# Designing a nanobody against ribosomal protein uS8

The target was the bacterial small ribosomal subunit protein uS8.

Target sequence: MVMVDPISDMLIRIKNAQAVRHEQVSMPFSKMKWAVASILKDTGYVSDIERKKKPAKPGRLVSAGADSEKKSEHEHLILTLKYQQGLGAVSGMKMVSKPSRRMYLKTNEIHPVRSGHGIAILSTSKGVMSSREAKKQGLGGEIICEVW

Starting nanobody, numbered sequentially along the chain: QVQLVESGGGLVQAGGSLRLSCAASGNNISILLGGWYRQTPGSQRELVATINLADPNYAGNTNYVDSVKGRFTISGDNAKNTVYLQMSSLKPEDTAVYYCNLFIYEPDTNTIETYWGQGTQVTVSS

Backbone model:
Amino acid sequence: MVMVDPISDMLIRIKNAQAVRHEQVSMPFSKMKWAVASILKDTGYVSDIERKKKPAKPGRLVSAGADSEKKSEHEHLILTLKYQQGLGAVSGMKMVSKPSRRMYLKTNEIHPVRSGHGIAILSTSKGVMSSREAKKQGLGGEIICEVW
Amino acid sequence: QVQLVESGGGLVQAGGSLRLSCAASGNNISILLGGWYRQTPGSQRELVATINLADPNYAGNTNYVDSVKGRFTISGDNAKNTVYLQMSSLKPEDTAVYYCNLFIYEPDTNTIETYWGQGTQVTVSS
Repeated sequence: MVMVDPISDMLIRIKNAQAVRHEQVSMPFSKMKWAVASILKDTGYVSDIERKKKPAKPGRLVSAGADSEKKSEHEHLILTLKYQQGLGAVSGMKMVSKPSRRMYLKTNEIHPVRSGHGIAILSTSKGVMSSREAKKQGLGGEIICEVW
Repeated sequence: QVQLVESGGGLVQAGGSLRLSCAASGNNISILLGGWYRQTPGSQRELVATINLADPNYAGNTNYVDSVKGRFTISGDNAKNTVYLQMSSLKPEDTAVYYCNLFIYEPDTNTIETYWGQGTQVTVSS
């Protein structure tokens, strides 16, 4: 069975786009995806992120009774990809926690990812942030993933 | 941990065919994304083909570099933890070391990691 959660789907889309050397990748928006993408930008794995609404296609009409869904269906997260030495800047990730198996780290339990060549992304009481930022603020949190 | 075993390379005449295989070792794993890359000495590693195996409704979601379209076919079999590259109408410029790259989900540790094979030589003679 193949796992298909929103963050895994996001990372797969990034890897697919990197594999074909696309400049950008687009996906349905969510606040969690935005938070993760913001960290990827801030840490240098992608060069830019955008949130855009796209108009409905003329030949594809959604009924008037689906106004909120129509609006939700048109919001997209767009990441501008970054390449190093001919390869995509994101080489891998590790999903450390899932709803059925939580991994909470205290500040002093935060360790370097891939000997300092990667990052961990944490969900803390002050929001989603990198492990370095969490340690700087003295925060523990649930580890969401590692990226390198 | 997971190791990739590449096979199917070798020497072939121009116009010939080869089938590369990339088998992932390990129990209880799923391949989410498979890809083949190639490299000649002094050059950067070049994408050849990718396949998305993560979406069960996603039959044949593949991508190819323009130079191999219509000649190469990537496929995957999650039951065998294997990704293939069928190469047809081979040209001397296809000569390279071919590397597979697999994006693998391991449910026991809830990890998704990318793995590279050690490479297999393909040589196409004139």

Every structure here was computed, and every statement about binding is a prediction drawn from those models, not a measurement.

## 1. Thr50Asn

Thr50Asn, in the binder's CDR2, was predicted to improve binding. The starting nanobody could not be placed reliably on the target, but this variant could, with Asn50 just brushing the target's helical residues Asn16, Ala19 and Val20. Such light contact hardly explained the gain. The variant became the running best.

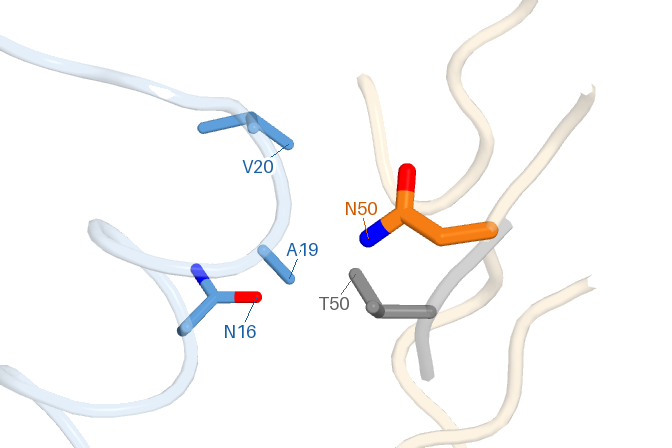
Thr50Asn near target Asn16, Ala19 and Val20, with the old side chain gray, the new one orange and the target's residues blue. Only one of the repeated predictions is pictured each time, with dashes for its possible hydrogen bonds; some don't hold up in repeat predictions, and the text doesn't count them.

## 2. Asn50Arg + Ala54Ser

This CDR2 pair underperformed in silico. Arg50 hydrogen-bonded to target Asn16 and lay against Ala19, while Ser54 came to graze target Ile12. Elsewhere, though, the binder's framework Trp116 lost its hold on target Leu87. Perhaps the long arginine made its contacts at the expense of the overall fit, although the serine could also have contributed. We kept neither mutation.

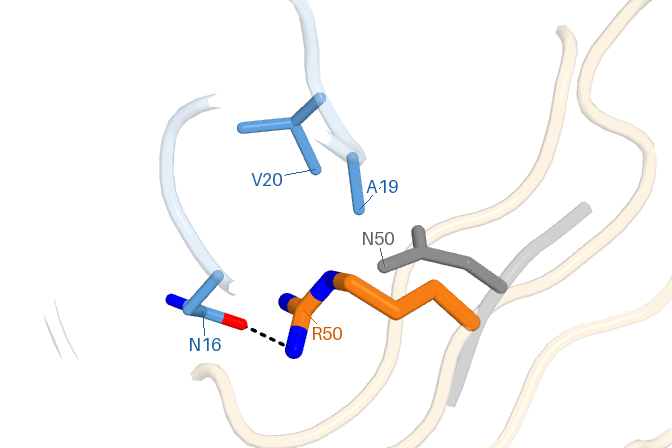
Asn50Arg beside target Asn16, Ala19 and Val20.

## 3. Leu33Tyr + Ile112Asn

The calculation strongly disfavored this combination, which gave no dependable binding mode. In the running best, CDR1 Leu33 had rested on target Lys15 and Asn16. CDR3 Ile112 had leaned on target Leu11 while pairing its backbone with Met93. A bulkier ring at 33 or a polar amide in the greasy setting of 112 could each have spoiled the fit.

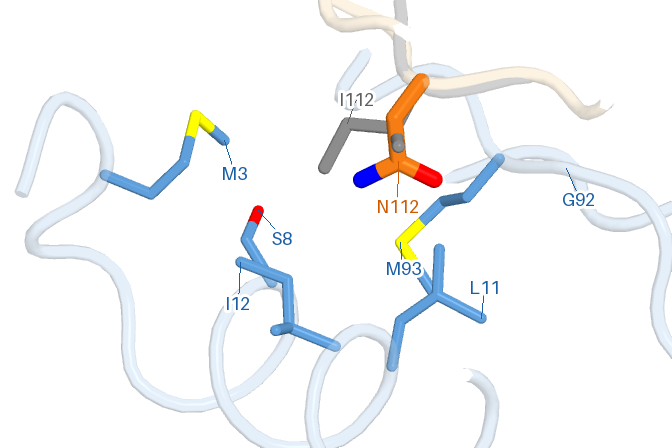
Ile112Asn, with the variant laid onto the earlier design's pose, near target Leu11, Ile12 and Met93.

## 4. Asn52Phe + Ile112Phe

With these two phenylalanines, the nanobody was predicted to bind far better. In CDR2, Asn52 had only skimmed target Asn16, whereas Phe52 covered both Asn16 and Val20. Phe112 kept the backbone pairing with target Met93 and traded Leu11 for Ile12 and the Met93 side chain.

The neighbors adjusted too. Binder Asn50 gained a hydrogen bond to the backbone of target Ala19, and binder Asp55 gained one to Asn16. Binder Leu33 moved from Lys15 and Asn16 to Ala19, and Leu32 let go of Ile12. The broad rings probably buried more nonpolar surface, though this variant could not divide the credit between them. Both entered the running best.

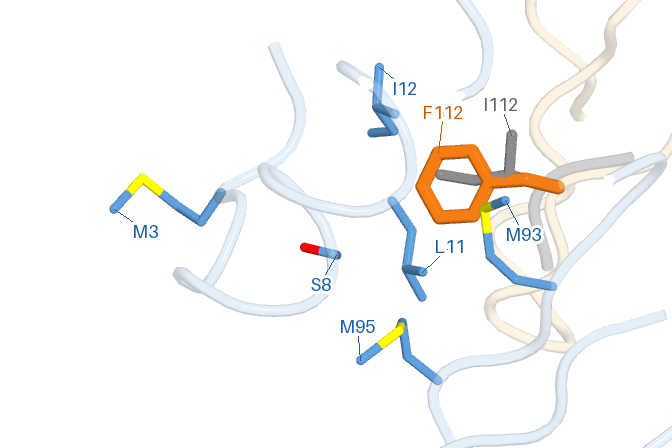
Ile112Phe among target Leu11, Ile12, Met93 and Met95.

## 5. Tyr58Lys + Thr109Asn

These mutations were predicted to be tolerated, with no real gain. Before and after, CDR2 position 58 only grazed target Asn16, and CDR3 position 109 only grazed target Lys94. Binder Phe112 picked up Ser8, while binder Phe103 slipped off Met93. Both mutated sites seemed peripheral, and the running best stood.

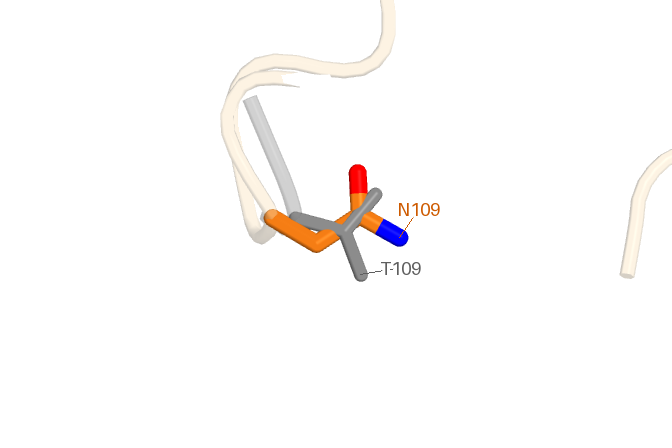
Thr109Asn, with no target residue close enough to be drawn.

## 6. Asn50Thr + Thr114Phe

This variant was predicted to impair binding severely, and no trustworthy complex emerged. Restoring threonine at 50 removed the amide that had bonded to the backbone of target Ala19. In CDR3, Thr114 had hydrogen-bonded to target Lys15 and fitted against Ser91, bonding to its backbone through both main chain and side chain. Phenylalanine is much larger and has no hydroxyl, so either mutation offered a plausible cause.

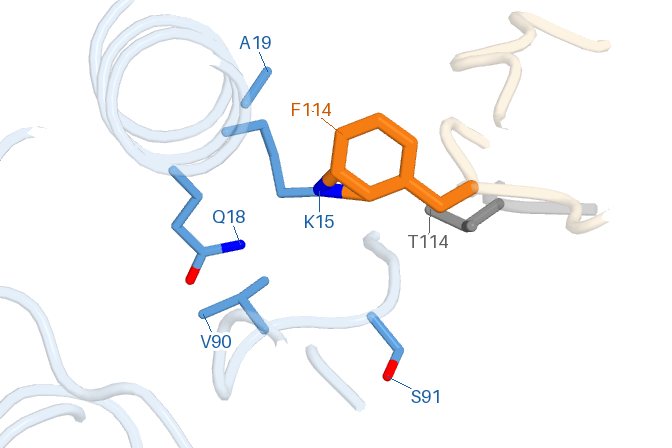
Thr114Phe near target Lys15, Ala19 and Ser91.

## 7. Phe103Tyr + Thr111His

These CDR3 mutations were predicted to be highly damaging, and the model no longer settled on a pose. Phe103 had lain against target Lys15 and Met93, and Thr111 against target Trp148. The added hydroxyl may have lacked room or a partner, or the histidine may have crowded the tryptophan. We could not tell which.

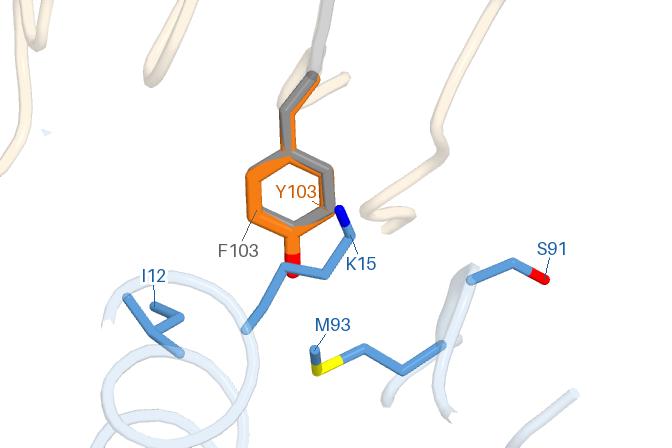
Phe103Tyr near target Ile12, Lys15, Ser91 and Met93.

## 8. Thr114Ile

On its own, Thr114Ile was predicted to bind far worse. Isoleucine kept the main-chain pairing with target Ser91 and made nonpolar contact with Ser91 and Lys15. However, the side-chain hydrogen bonds to Lys15 and the Ser91 backbone disappeared, as did the bond from binder Glu113 to target Trp148. Since both residues branch at the beta carbon, the comparison suggested that threonine's hydroxyl, and perhaps its smaller size, mattered here.

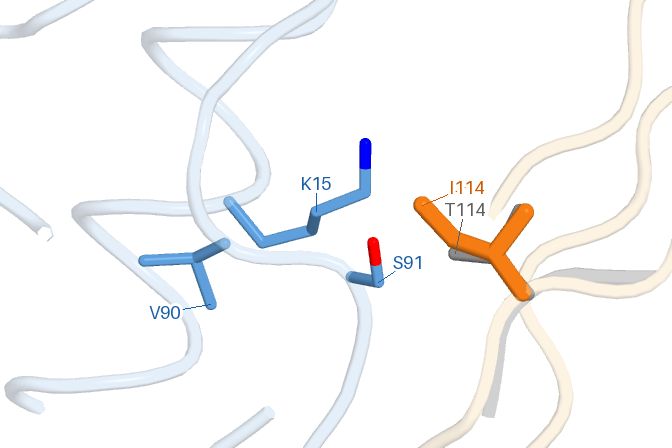
Thr114Ile beside target Lys15, Val90 and Ser91.

## 9. Thr109Gln + Phe112Ile

This variant underperformed the running best in silico. Gln109 lost even the faint contact with target Lys94, and the pose shifted. Ile112 still touched target Ile12, but now lay against Met95 and Ser97 and paired its backbone with Met95 instead of Met93. Binder Asn110 likewise moved from Met95 to Ser97, and binder Glu113 came to rest on Lys94.

In effect, CDR3 had slid two residues along the target strand. The ring at 112 may have helped hold the register, although a role for the glutamine could not be excluded.

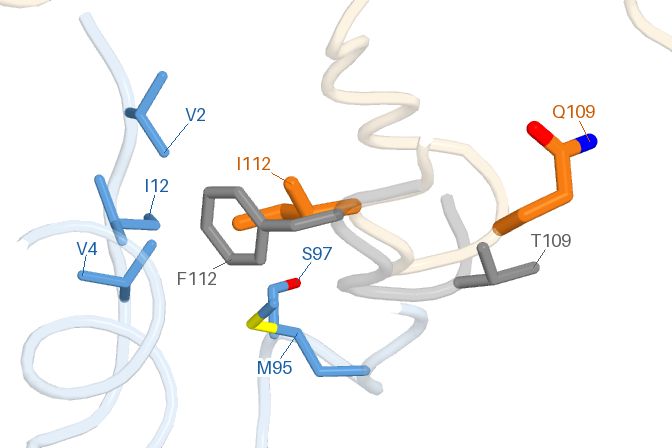
Phe112Ile + Thr109Gln, with the old binder laid onto the new pose, near target Ile12, Met95 and Ser97.

## 10. Phe103Pro + Thr109Ile

The calculation came down heavily against this pair and found no convincing placement. Proline removed the ring that had met target Lys15 and Met93, and it also restricts the backbone and lacks an amide hydrogen. Because Thr109 had only brushed target Lys94, proline was the likelier cause, though it was not tested alone.

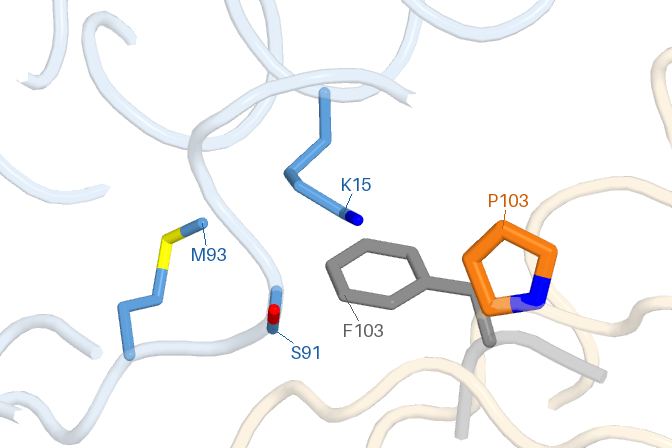
Phe103Pro near target Lys15, Ser91 and Met93.

## 11. Tyr58Arg + Phe112Ala

Here the nanobody was predicted to bind worse. Arg58, like the tyrosine, stayed at the fringe of target Asn16. Ala112 preserved the backbone pairing with target Met93, but its methyl group could not replace the ring's contacts with Ile12 and Met93. That lost nonpolar contact was the most natural explanation, especially as position 58 had already accepted lysine.

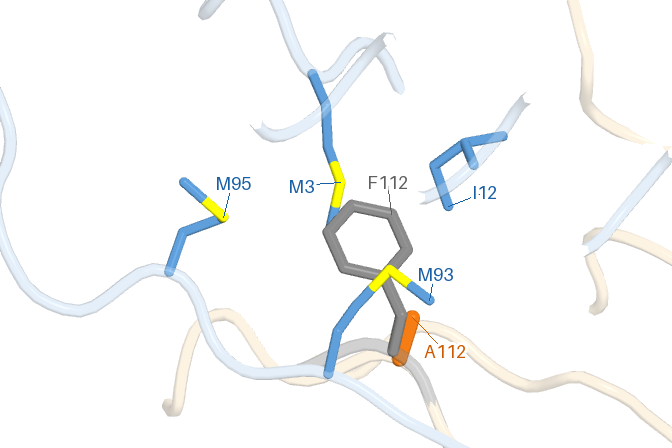
Phe112Ala near target Ile12, Met93 and Met95.

## 12. Phe103Trp

Phe103Trp was disfavored by the calculation. Tryptophan retained the contacts with target Lys15 and Met93 and added Gly92, so no lost contact accounted for the result. The larger ring may have fitted awkwardly between the target's helix and strand. Touching more of the target did not make a better design, and Phe103 stayed.

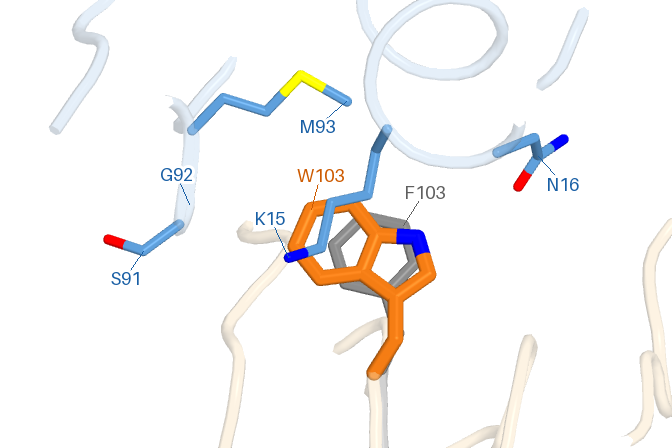
Phe103Trp among target Lys15, Asn16, Gly92 and Met93.

## 13. Asp55Gly

Asp55Gly, in CDR2, was predicted to be neutral. Glycine gave up the hydrogen bond to target Asn16 and made no lasting contact of its own, and binder Phe103 lost touch with Met93. The aspartate's bond apparently added little, perhaps because water could substitute for it. With nothing gained, the running best kept Asp55.

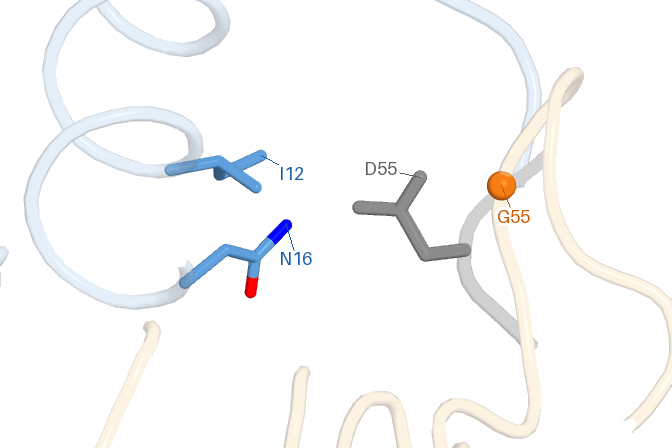
Asp55Gly near target Ile12 and Asn16.

## 14. Phe103Ser + Asn110Val

A large loss of binding was predicted for this variant, which could not be positioned with any certainty. Serine was too small to replace the ring against target Lys15 and Met93. In CDR3, Asn110 had nestled against target Met95 and bonded to its backbone through both main chain and side chain, and valine has no side-chain amide. Either loss might have been enough.

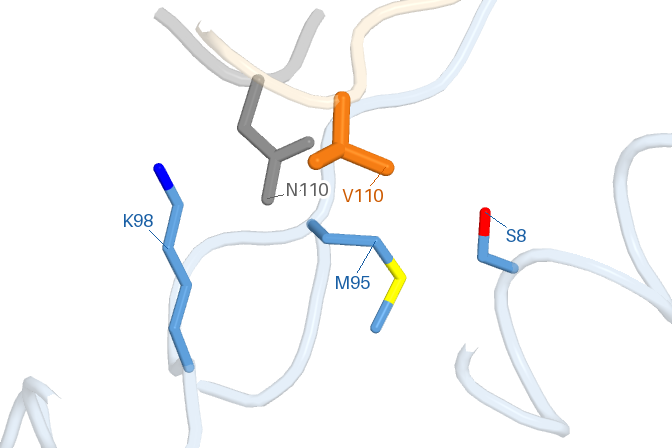
Asn110Val near target Ser8, Met95 and Lys98.

## 15. Leu33Ile + Asn57Asp

This pair was predicted to be advantageous. Ile33 sat against target Ala19 just as leucine had, and CDR2 position 57 had no persistent target contact as either residue. The contacts therefore left the gain unexplained. A subtle change in loop shape, or an added negative charge near a lysine-rich target, might have helped. Both mutations were carried into the running best.

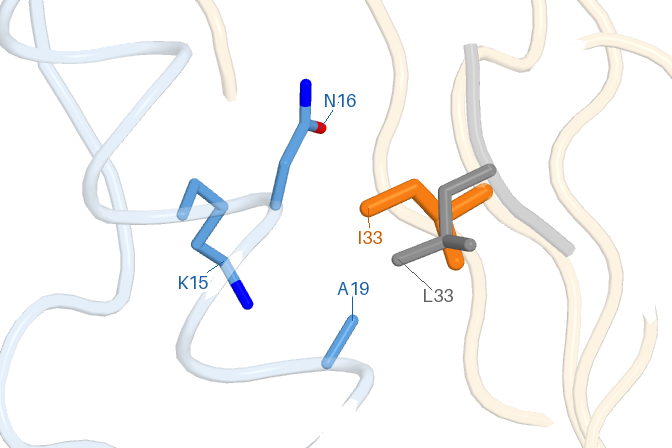
Leu33Ile beside target Lys15, Asn16 and Ala19.

## 16. Glu113Thr

Glu113Thr, in CDR3, was predicted to be tolerated, leaving binding about the same. Glutamate had formed a salt bridge with the target's Arg114 and had both touched and hydrogen-bonded to Trp148. Threonine merely skimmed those residues, along with Ser91 and Gly92, while binder Leu32 and Phe112 gained contact with target Met1. Either those gains compensated or the glutamate's interactions were worth little. We retained Glu113.

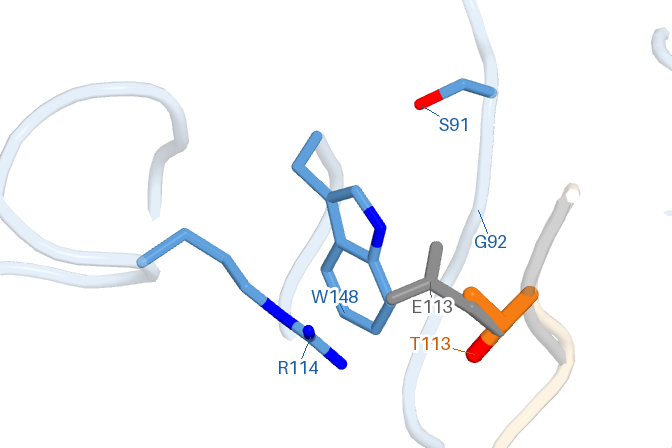
Glu113Thr near target Ser91, Gly92, Arg114 and Trp148.

## What uS8 wants from a binder

The best design overall was variant 15, which carried Leu33Ile + Thr50Asn + Asn52Phe + Asn57Asp + Ile112Phe. It had a confidently modelled interface and far outperformed the starting nanobody in silico.

Final sequence: QVQLVESGGGLVQAGGSLRLSCAASGNNISILIGGWYRQTPGSQRELVANIFLADPDYAGNTNYVDSVKGRFTISGDNAKNTVYLQMSSLKPEDTAVYYCNLFIYEPDTNTFETYWGQGTQVTVSS

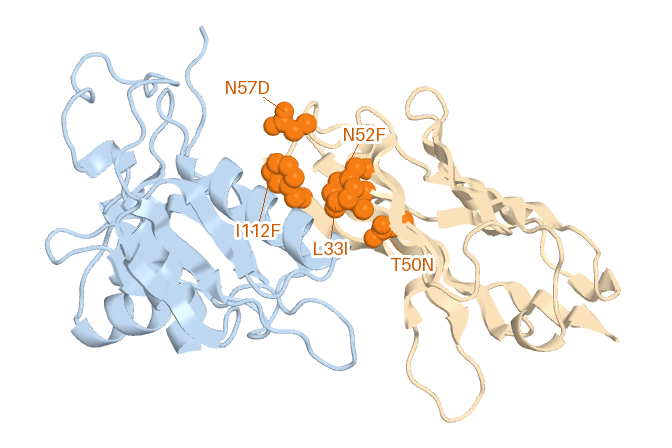
The final complex, with the target pale blue, the binder pale orange and the side chains that differ from the start as orange spheres.

The predictions favored a CDR3 running along the target's strand, with binder positions 110, 112 and 114 pairing their backbones with Met95, Met93 and Ser91. Their side chains alternated in character: an asparagine amide at 110, a phenylalanine ring at 112 over Ile12 and Met93, and a small hydroxyl-bearing threonine at 114. Nearby, binder Phe103 bridged target Lys15 and Met93, and Thr111 met Trp148. Single mutations directly supported the choices at 103 and 114, while the case for 110, 111 and 112 rested on pairs.

On the target's helix, the favored design placed an aromatic at binder position 52 over Asn16, Ala19 and Val20, an asparagine at 50 bonding to the Ala19 backbone, and an aliphatic residue at 33. Framework Tyr37 and Trp116 met target Leu87, and Gln44 met Gln85, though none was varied. Binder positions 55, 58, 109 and 113 each accepted a substitution with little predicted effect.

The calculations argued against replacing the hydroxyl at 114 with nonpolar bulk, changing the ring at 103, or putting a smaller side chain at 112. Above all, they favored well-fitted phenylalanines beside a strand pairing held in register.